Editing a minibinder against a VLRF1 domain protein

The target is the Actinobacteria/chloroflexi VLRF1 release factor domain-containing protein.

Target sequence: MVRIRPAAGGGANVEVEPERLPKWVANFAARNGGIAAHHAEGDAWTIESNGSSNSGSLNGGTPAGDRGPGRQTAQVRWTLAGGLPAGWLLDDDPRRAAEHLRDYALEPRVIAVLLARKGAYSVGILRDGRITASKTDTAYVQGKTKAGGQSQQRFARRREGQAHAAEKRAKDAVFSVLGNAEFDALVTGGVVDGILEDPRLARLRPAVHFGDIAEPKQHLLTETAYRAIGFRILIA

Starting binder sequence: MKPEAKEFLKQMYELLPKQKGPENIRAVRKLFEGSYKIAEANPNASLKELRKMVEEELKKYESKMSPEAVKEIRKLLDKYLS

The two are predicted to dock like this:
């Protein structure tokens, strides 16, 4: 899957599944006159195009007009923070470098996932994309009540108690699944700060966090782990 | 990083798709990641110094690797980091 979002500064942000990275690079090259250079820079793999043959200056210095994108730069980052992006960029051929990154991203890993939203949570351990331990609770916190006076205040206090109880259940579930587990990376989504403040969870360090998530049903664990091993590309 | 270290890392990386068994693959991957960080953090280290550090890293994962993988990695150490 390829997702495209506008970036600050007029560029684009693209999310690319690991399997598609080599084809994405090939298409980028084809649209932009080939790849002039590529290199590792910090946590990014930077790919520079030559520019379209129809987009640049012509003989005599007069532009032929804008018929396609000029020189473009793609900064490719692996979504899992703290990886080794430079470690897979050892090949001079950018298509083979992309294939190495794809293969590295798809290698077997143990990924822990914690998703929480409005009192609902799902937490699990995924080995090579399969859930091997999990707990999910999507019980709703009741919606607002249109009652006046003391009834409204009593419902507000009840909702506060339900929220605290839900958070405590989430903390206990997360500890039972992740507290003593070994995994390569922790991926989080939604609103997890309150849960992760539990002293029993002090060792947990998210490698990546997704702010906007759907209701955390069990299947979202697998989808989120898969999204976490993909690539983010900033095109400028 | 030195050309020999870069080639060592490239050859280690190319071992990964040849490995079988999830535990073995994970261990070889962790060694690759650790070795890459060592080489990146020590651009001026001699090949012998790099080898010592990579061998210490290897000890962390060796028990979870297949004997065949360990043998191949030691061949690469001998060839590129000697």

All structures here, and all effects of edits on binding, are computed rather than measured.

What happens when the binder takes E14R and R26E together? E14, on its first helix, only grazes target R96 and H100, while R26, on its second, forms a salt bridge with target D184. Predicted binding is much weaker, and the binder cannot be placed reliably. Either charge reversal could cause repulsion, R14 with target R96 or E26 with target D184.

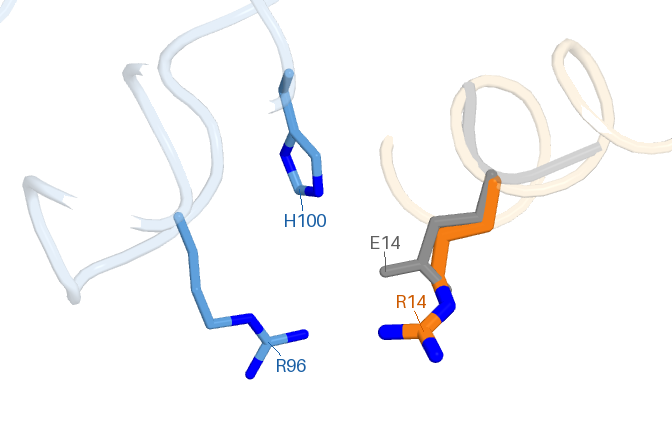
E14R is overlaid on the earlier pose, with the old side chain gray, the new one orange, and target R96 and H100 blue. These views use one predicted model apiece and draw its polar contacts as dashes; only those that persist from model to model count as bonds in the text.

How does K10A fare, trimming a lysine that just brushes target L90 and D91? It is expected to hurt badly, leaving no trustworthy bound arrangement. Such light contacts do not explain so large a loss.

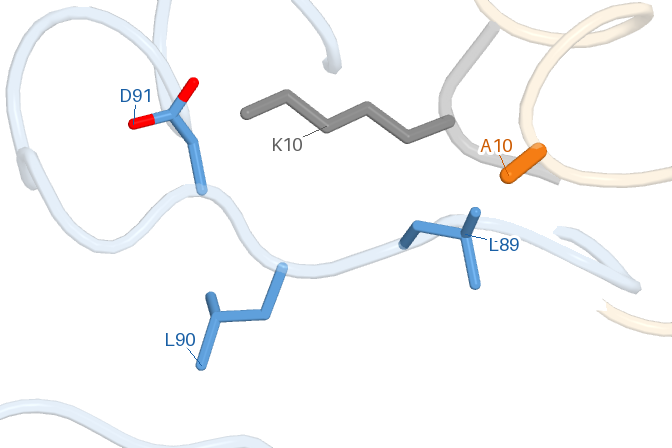
K10A is shown with target L89, L90 and D91.

What about R29Y with E33D? Binder R29 rests against target Y104 and E107 and forms a salt bridge with the latter, while binder E33 scarcely reaches Y104. The variant is predicted to bind far worse, and its position on the target is uncertain. The lost charge pair is a plausible cause, though the shorter D33 could contribute.

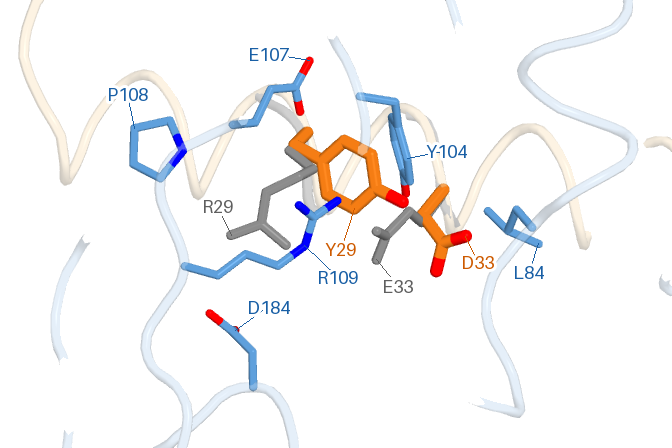
R29Y and E33D are overlaid on the earlier pose near target Y104, E107 and P108.

What does R29E do, reversing the charge that faces target E107? It is expected to reduce affinity sharply. No dependable complex emerges, possibly because two acidic side chains would meet where the salt bridge was.

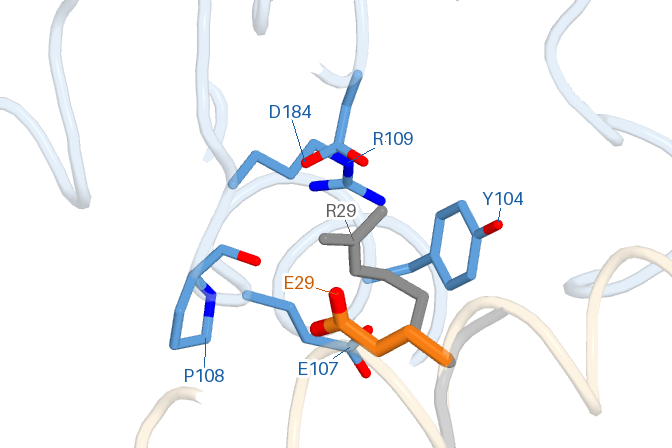
R29E is overlaid on the earlier pose beside target Y104, E107 and R109.

How does the binder respond to K48S, which replaces a third-helix lysine with no lasting target contact? The edit is predicted to be harmless but brings no gain, so the starting binder remains the best design so far. Serine makes no regular contact either, which probably explains the indifference.

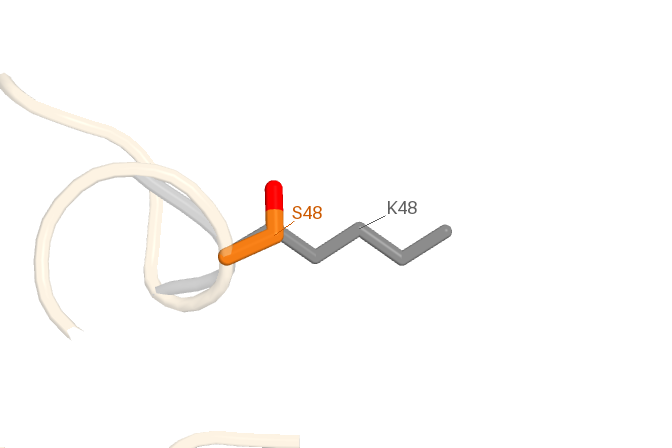
K48S is shown with the old binder overlaid on the new pose and no target residue near enough to draw.

What if R29Y is paired with E33P? These edits replace the arginine that pairs with target E107 and the glutamate that skims target Y104. Predicted binding is far weaker, with no reliable placement. Proline may disturb the second helix, adding to the loss of the salt bridge.

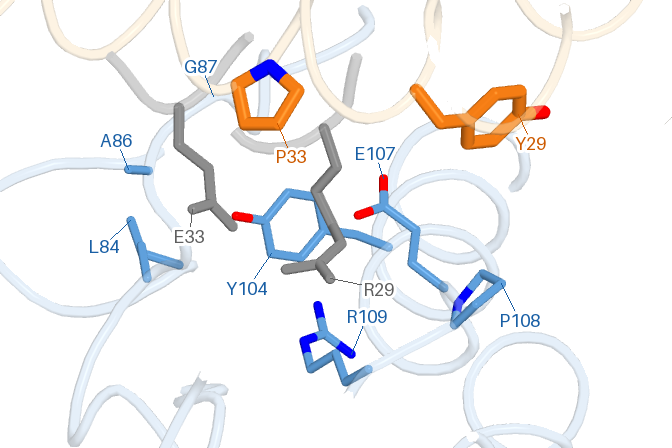
R29Y and E33P appear with target A86, G87, Y104 and E107.

And R29Y alone, changing just the arginine that lies against target Y104 and E107? It too is predicted to be very harmful, and the bound arrangement is again uncertain. The tyrosine is therefore enough for a large loss without either edit at binder position 33. A neutral ring apparently cannot stand in for arginine's long, positively charged side chain.

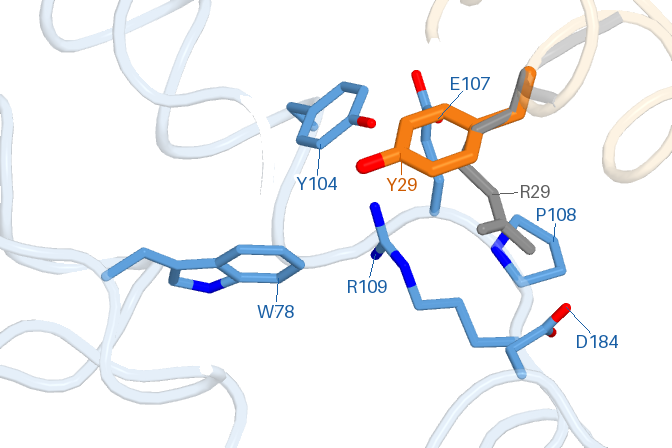
R29Y is overlaid on the earlier pose near target Y104, E107 and P108.

What comes of K6R, at a first-helix lysine that leans on target L90? The variant is predicted to bind better and becomes the best design so far, so R6 is carried forward. The arginine forms a hydrogen bond to the backbone of target L90, and binder L9 now touches that leucine too. Arginine keeps the charge but has more reach and more hydrogen-bond donors, which probably helps it engage the loop's backbone.

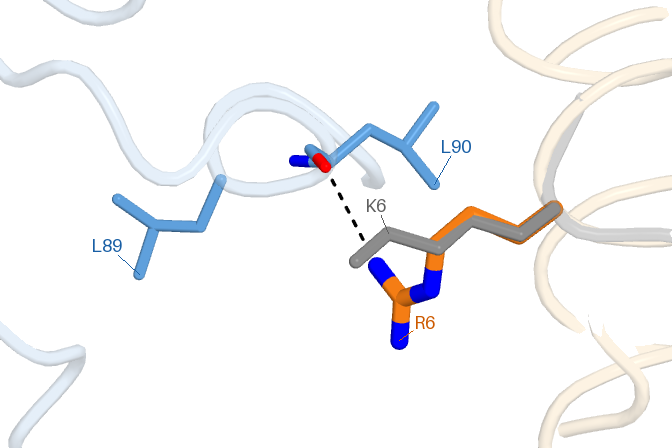
K6R is shown by target L89 and L90, with the old binder overlaid on the new pose.

Where do K10V and Y13S lead? In the best design so far, K10 lies against target L90 and Y13 against target H100. Together the edits are expected to hurt greatly, and no convincing complex is modelled. The shorter side chains may fail to reach their partners, and neither valine nor serine favors a helix, but their shares of the loss cannot be separated.

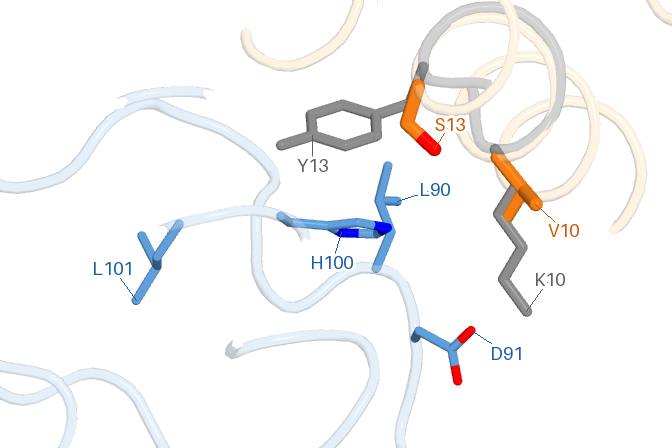
K10V and Y13S are overlaid on the earlier pose with target L90, D91, H100 and L101.

What is the effect of Y13Q with S63G? Binder Y13 touches target H100, while S63, on the binder's third helix, has no persistent partner on the target. Predicted binding is much stronger, and this becomes the best design so far, carrying both edits forward with K6R. Q13 keeps the H100 contact and adds a hydrogen bond to the backbone of target W88, although binder L9 loses its contact with target L90. G63 stays out of the interface. The new bond from glutamine's flexible amide is the likelier source of the gain, but neither edit is tested alone.

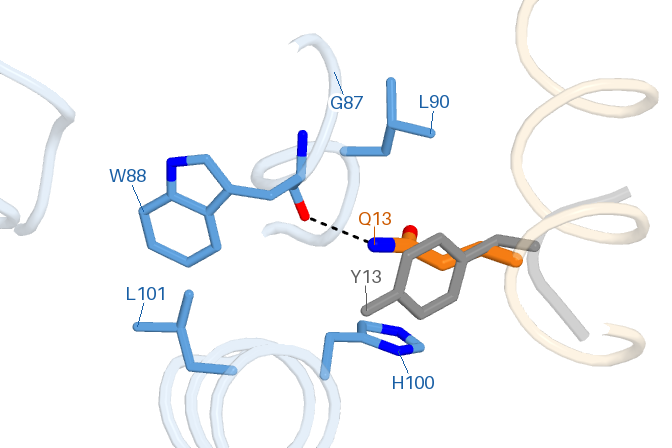
Y13Q is shown among target G87, W88, L90 and H100.

How do R6H and I25Y perform together? Binder R6 touches target L90 and bonds to its backbone, while binder I25 nestles against target E107 and P108. The variant is predicted to bind much worse than the best design so far. H6 still touches L90 but lacks the hydrogen bond, and Y25 contacts and hydrogen-bonds to E107 while giving up P108. Histidine may be too short to reach the backbone, or tyrosine may fit poorly beside the proline, or both.

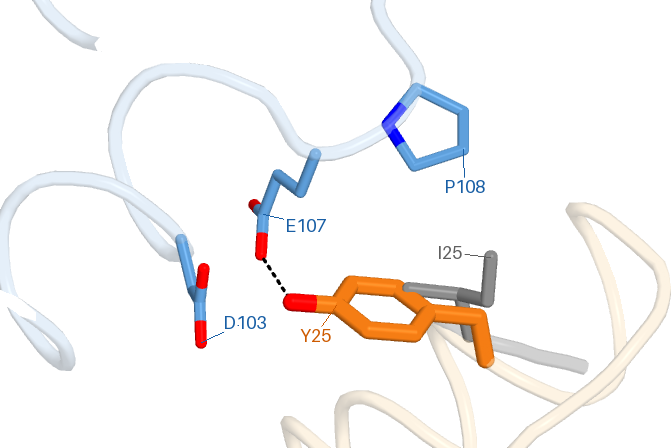
I25Y appears with target D103, E107 and P108.

What follows from R29H, at the arginine that contacts target Y104 and pairs with target E107? The edit is expected to reduce affinity greatly. H29 touches target W88 and E107 and forms a hydrogen bond to E107, but the salt bridge and Y104 contact are gone. Binder I25, F32 and E33 also lose their contacts with target E107, L90 and A86, respectively. Shorter and mostly uncharged, histidine seems unable to hold the second helix in place as arginine does.

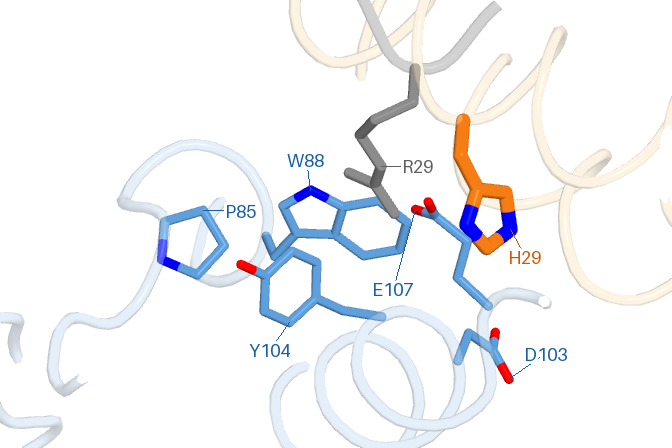
R29H is shown with target W88, Y104 and E107.

What does Y36P do, replacing a tyrosine that lies across target A86, G87 and L90? It is predicted to be harmful. P36 keeps the A86 and G87 contacts but not L90, and the binder shifts. Its R6 and K10 no longer rest against L90, with K10 meeting target L89 instead. Binder Q13 now touches target W88 but moves its backbone hydrogen bond from W88 to L89. Losing the large ring, perhaps along with proline's strain on the helix, probably changes how the binder sits on this loop.

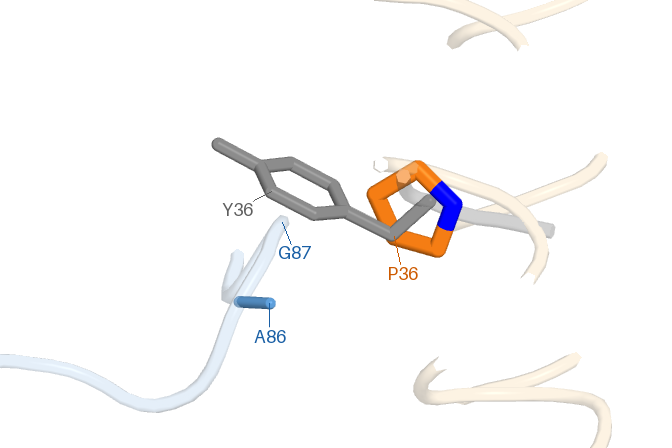
Y36P is shown near target A86 and G87, with the old binder overlaid on the new pose.

What if Y36S comes with P17T? Binder Y36 covers target A86, G87 and L90, and binder P17 only brushes target D103. Predicted binding is far weaker than for the best design so far. S36 hardly reaches G87, while T17 forms a hydrogen bond to target R96. Binder Q13 trades its bond to the target's W88 backbone for bonds to the L89 backbone and to H100, and binder R6 and K10 again stop resting on L90. The new polar contacts seemingly cannot make up for the lost fit around L90, though either edit could contribute to the decline.

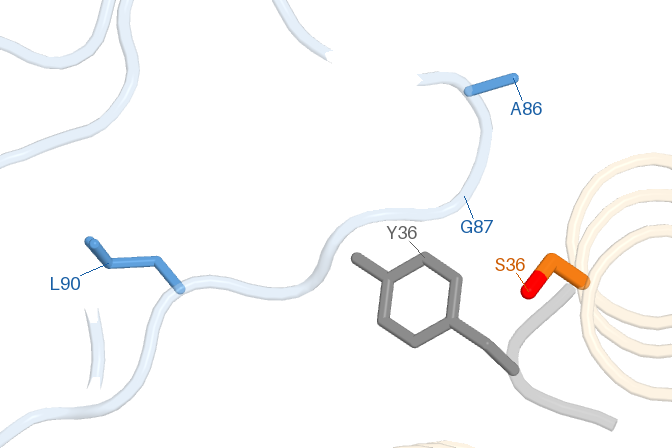
Y36S appears beside target A86, G87 and L90.

How does P22D with R29Q turn out? Binder P22 sits against target P108, and binder R29 engages target Y104 and E107. The pair is expected to hurt severely, leaving the binder without a reliable position. Glutamine cannot form the salt bridge, and aspartate puts a charge at a nonpolar contact, so both edits are plausible causes.

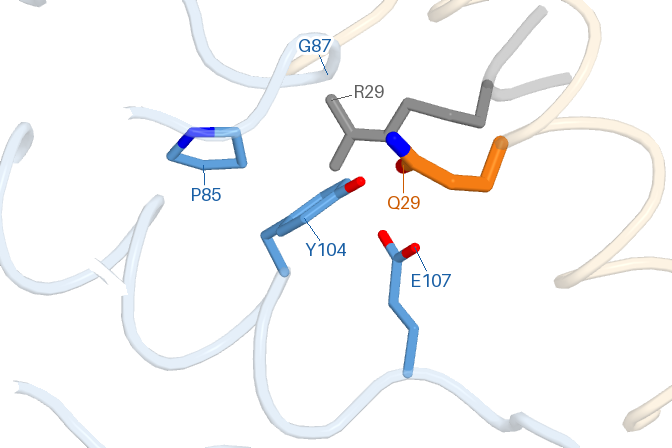
R29Q is shown with target P85, G87, Y104 and E107.

What happens with Q13V and P17A? Binder Q13 bonds to the backbone of target W88 and touches target H100, while binder P17 grazes target D103. The variant is predicted to bind far worse. V13 contacts W88 and H100, but its side chain cannot form a hydrogen bond, and A17 still only grazes D103. Binder R29 lies more closely against target E107, while binder E33 and Y36 lose target A86 and L90, respectively. The missing backbone bond is a likely reason, although an effect of removing the proline cannot be excluded.

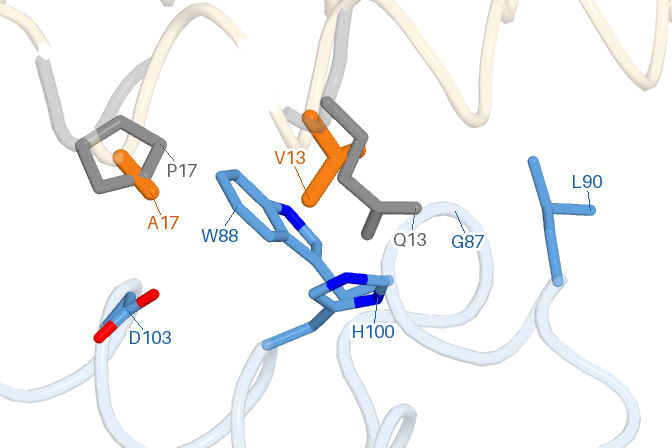
Q13V and P17A appear with target W88, H100 and D103.

The best design overall carries K6R, Y13Q and S63G. It is predicted to bind far better than the starting binder, and its interface is modelled with confidence.

Final binder sequence: MKPEAREFLKQMQELLPKQKGPENIRAVRKLFEGSYKIAEANPNASLKELRKMVEEELKKYEGKMSPEAVKEIRKLLDKYLS

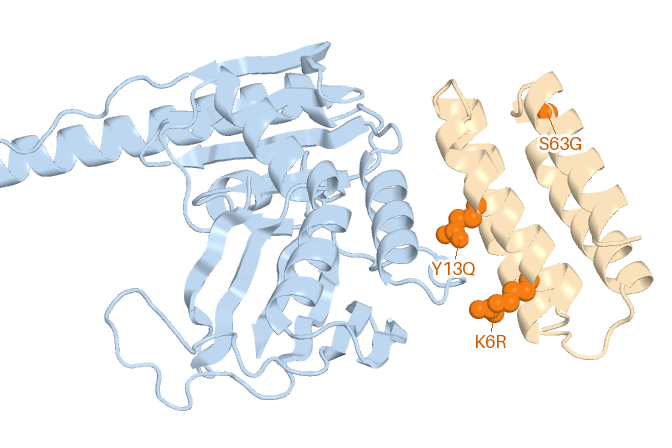
The whole final complex is shown with the target pale blue, the binder pale orange, and side chains that differ from the start as orange spheres.

The predictions favor a binder whose first helix offers long hydrogen-bonding side chains to the target's loop backbone, with R6 reaching L90 and Q13 reaching W88. They also favor keeping binder K10 beside target L90. On the second helix they favor arginine at position 29, against target Y104 and E107, and a large ring such as tyrosine at position 36, which joins binder F32 over target G87 and L90. With less certainty, since these positions change only in paired edits, they favor nonpolar P22 and I25 against target P108, acidic E14 facing target R96, and basic R26 facing target D184.

Binder positions 48 and 63, away from the interface, appear tolerant of change. The predictions argue against neutralizing or reversing the charge at binder position 29, shortening the side chains that surround target L90, and trading established contacts for extra hydrogen bonds.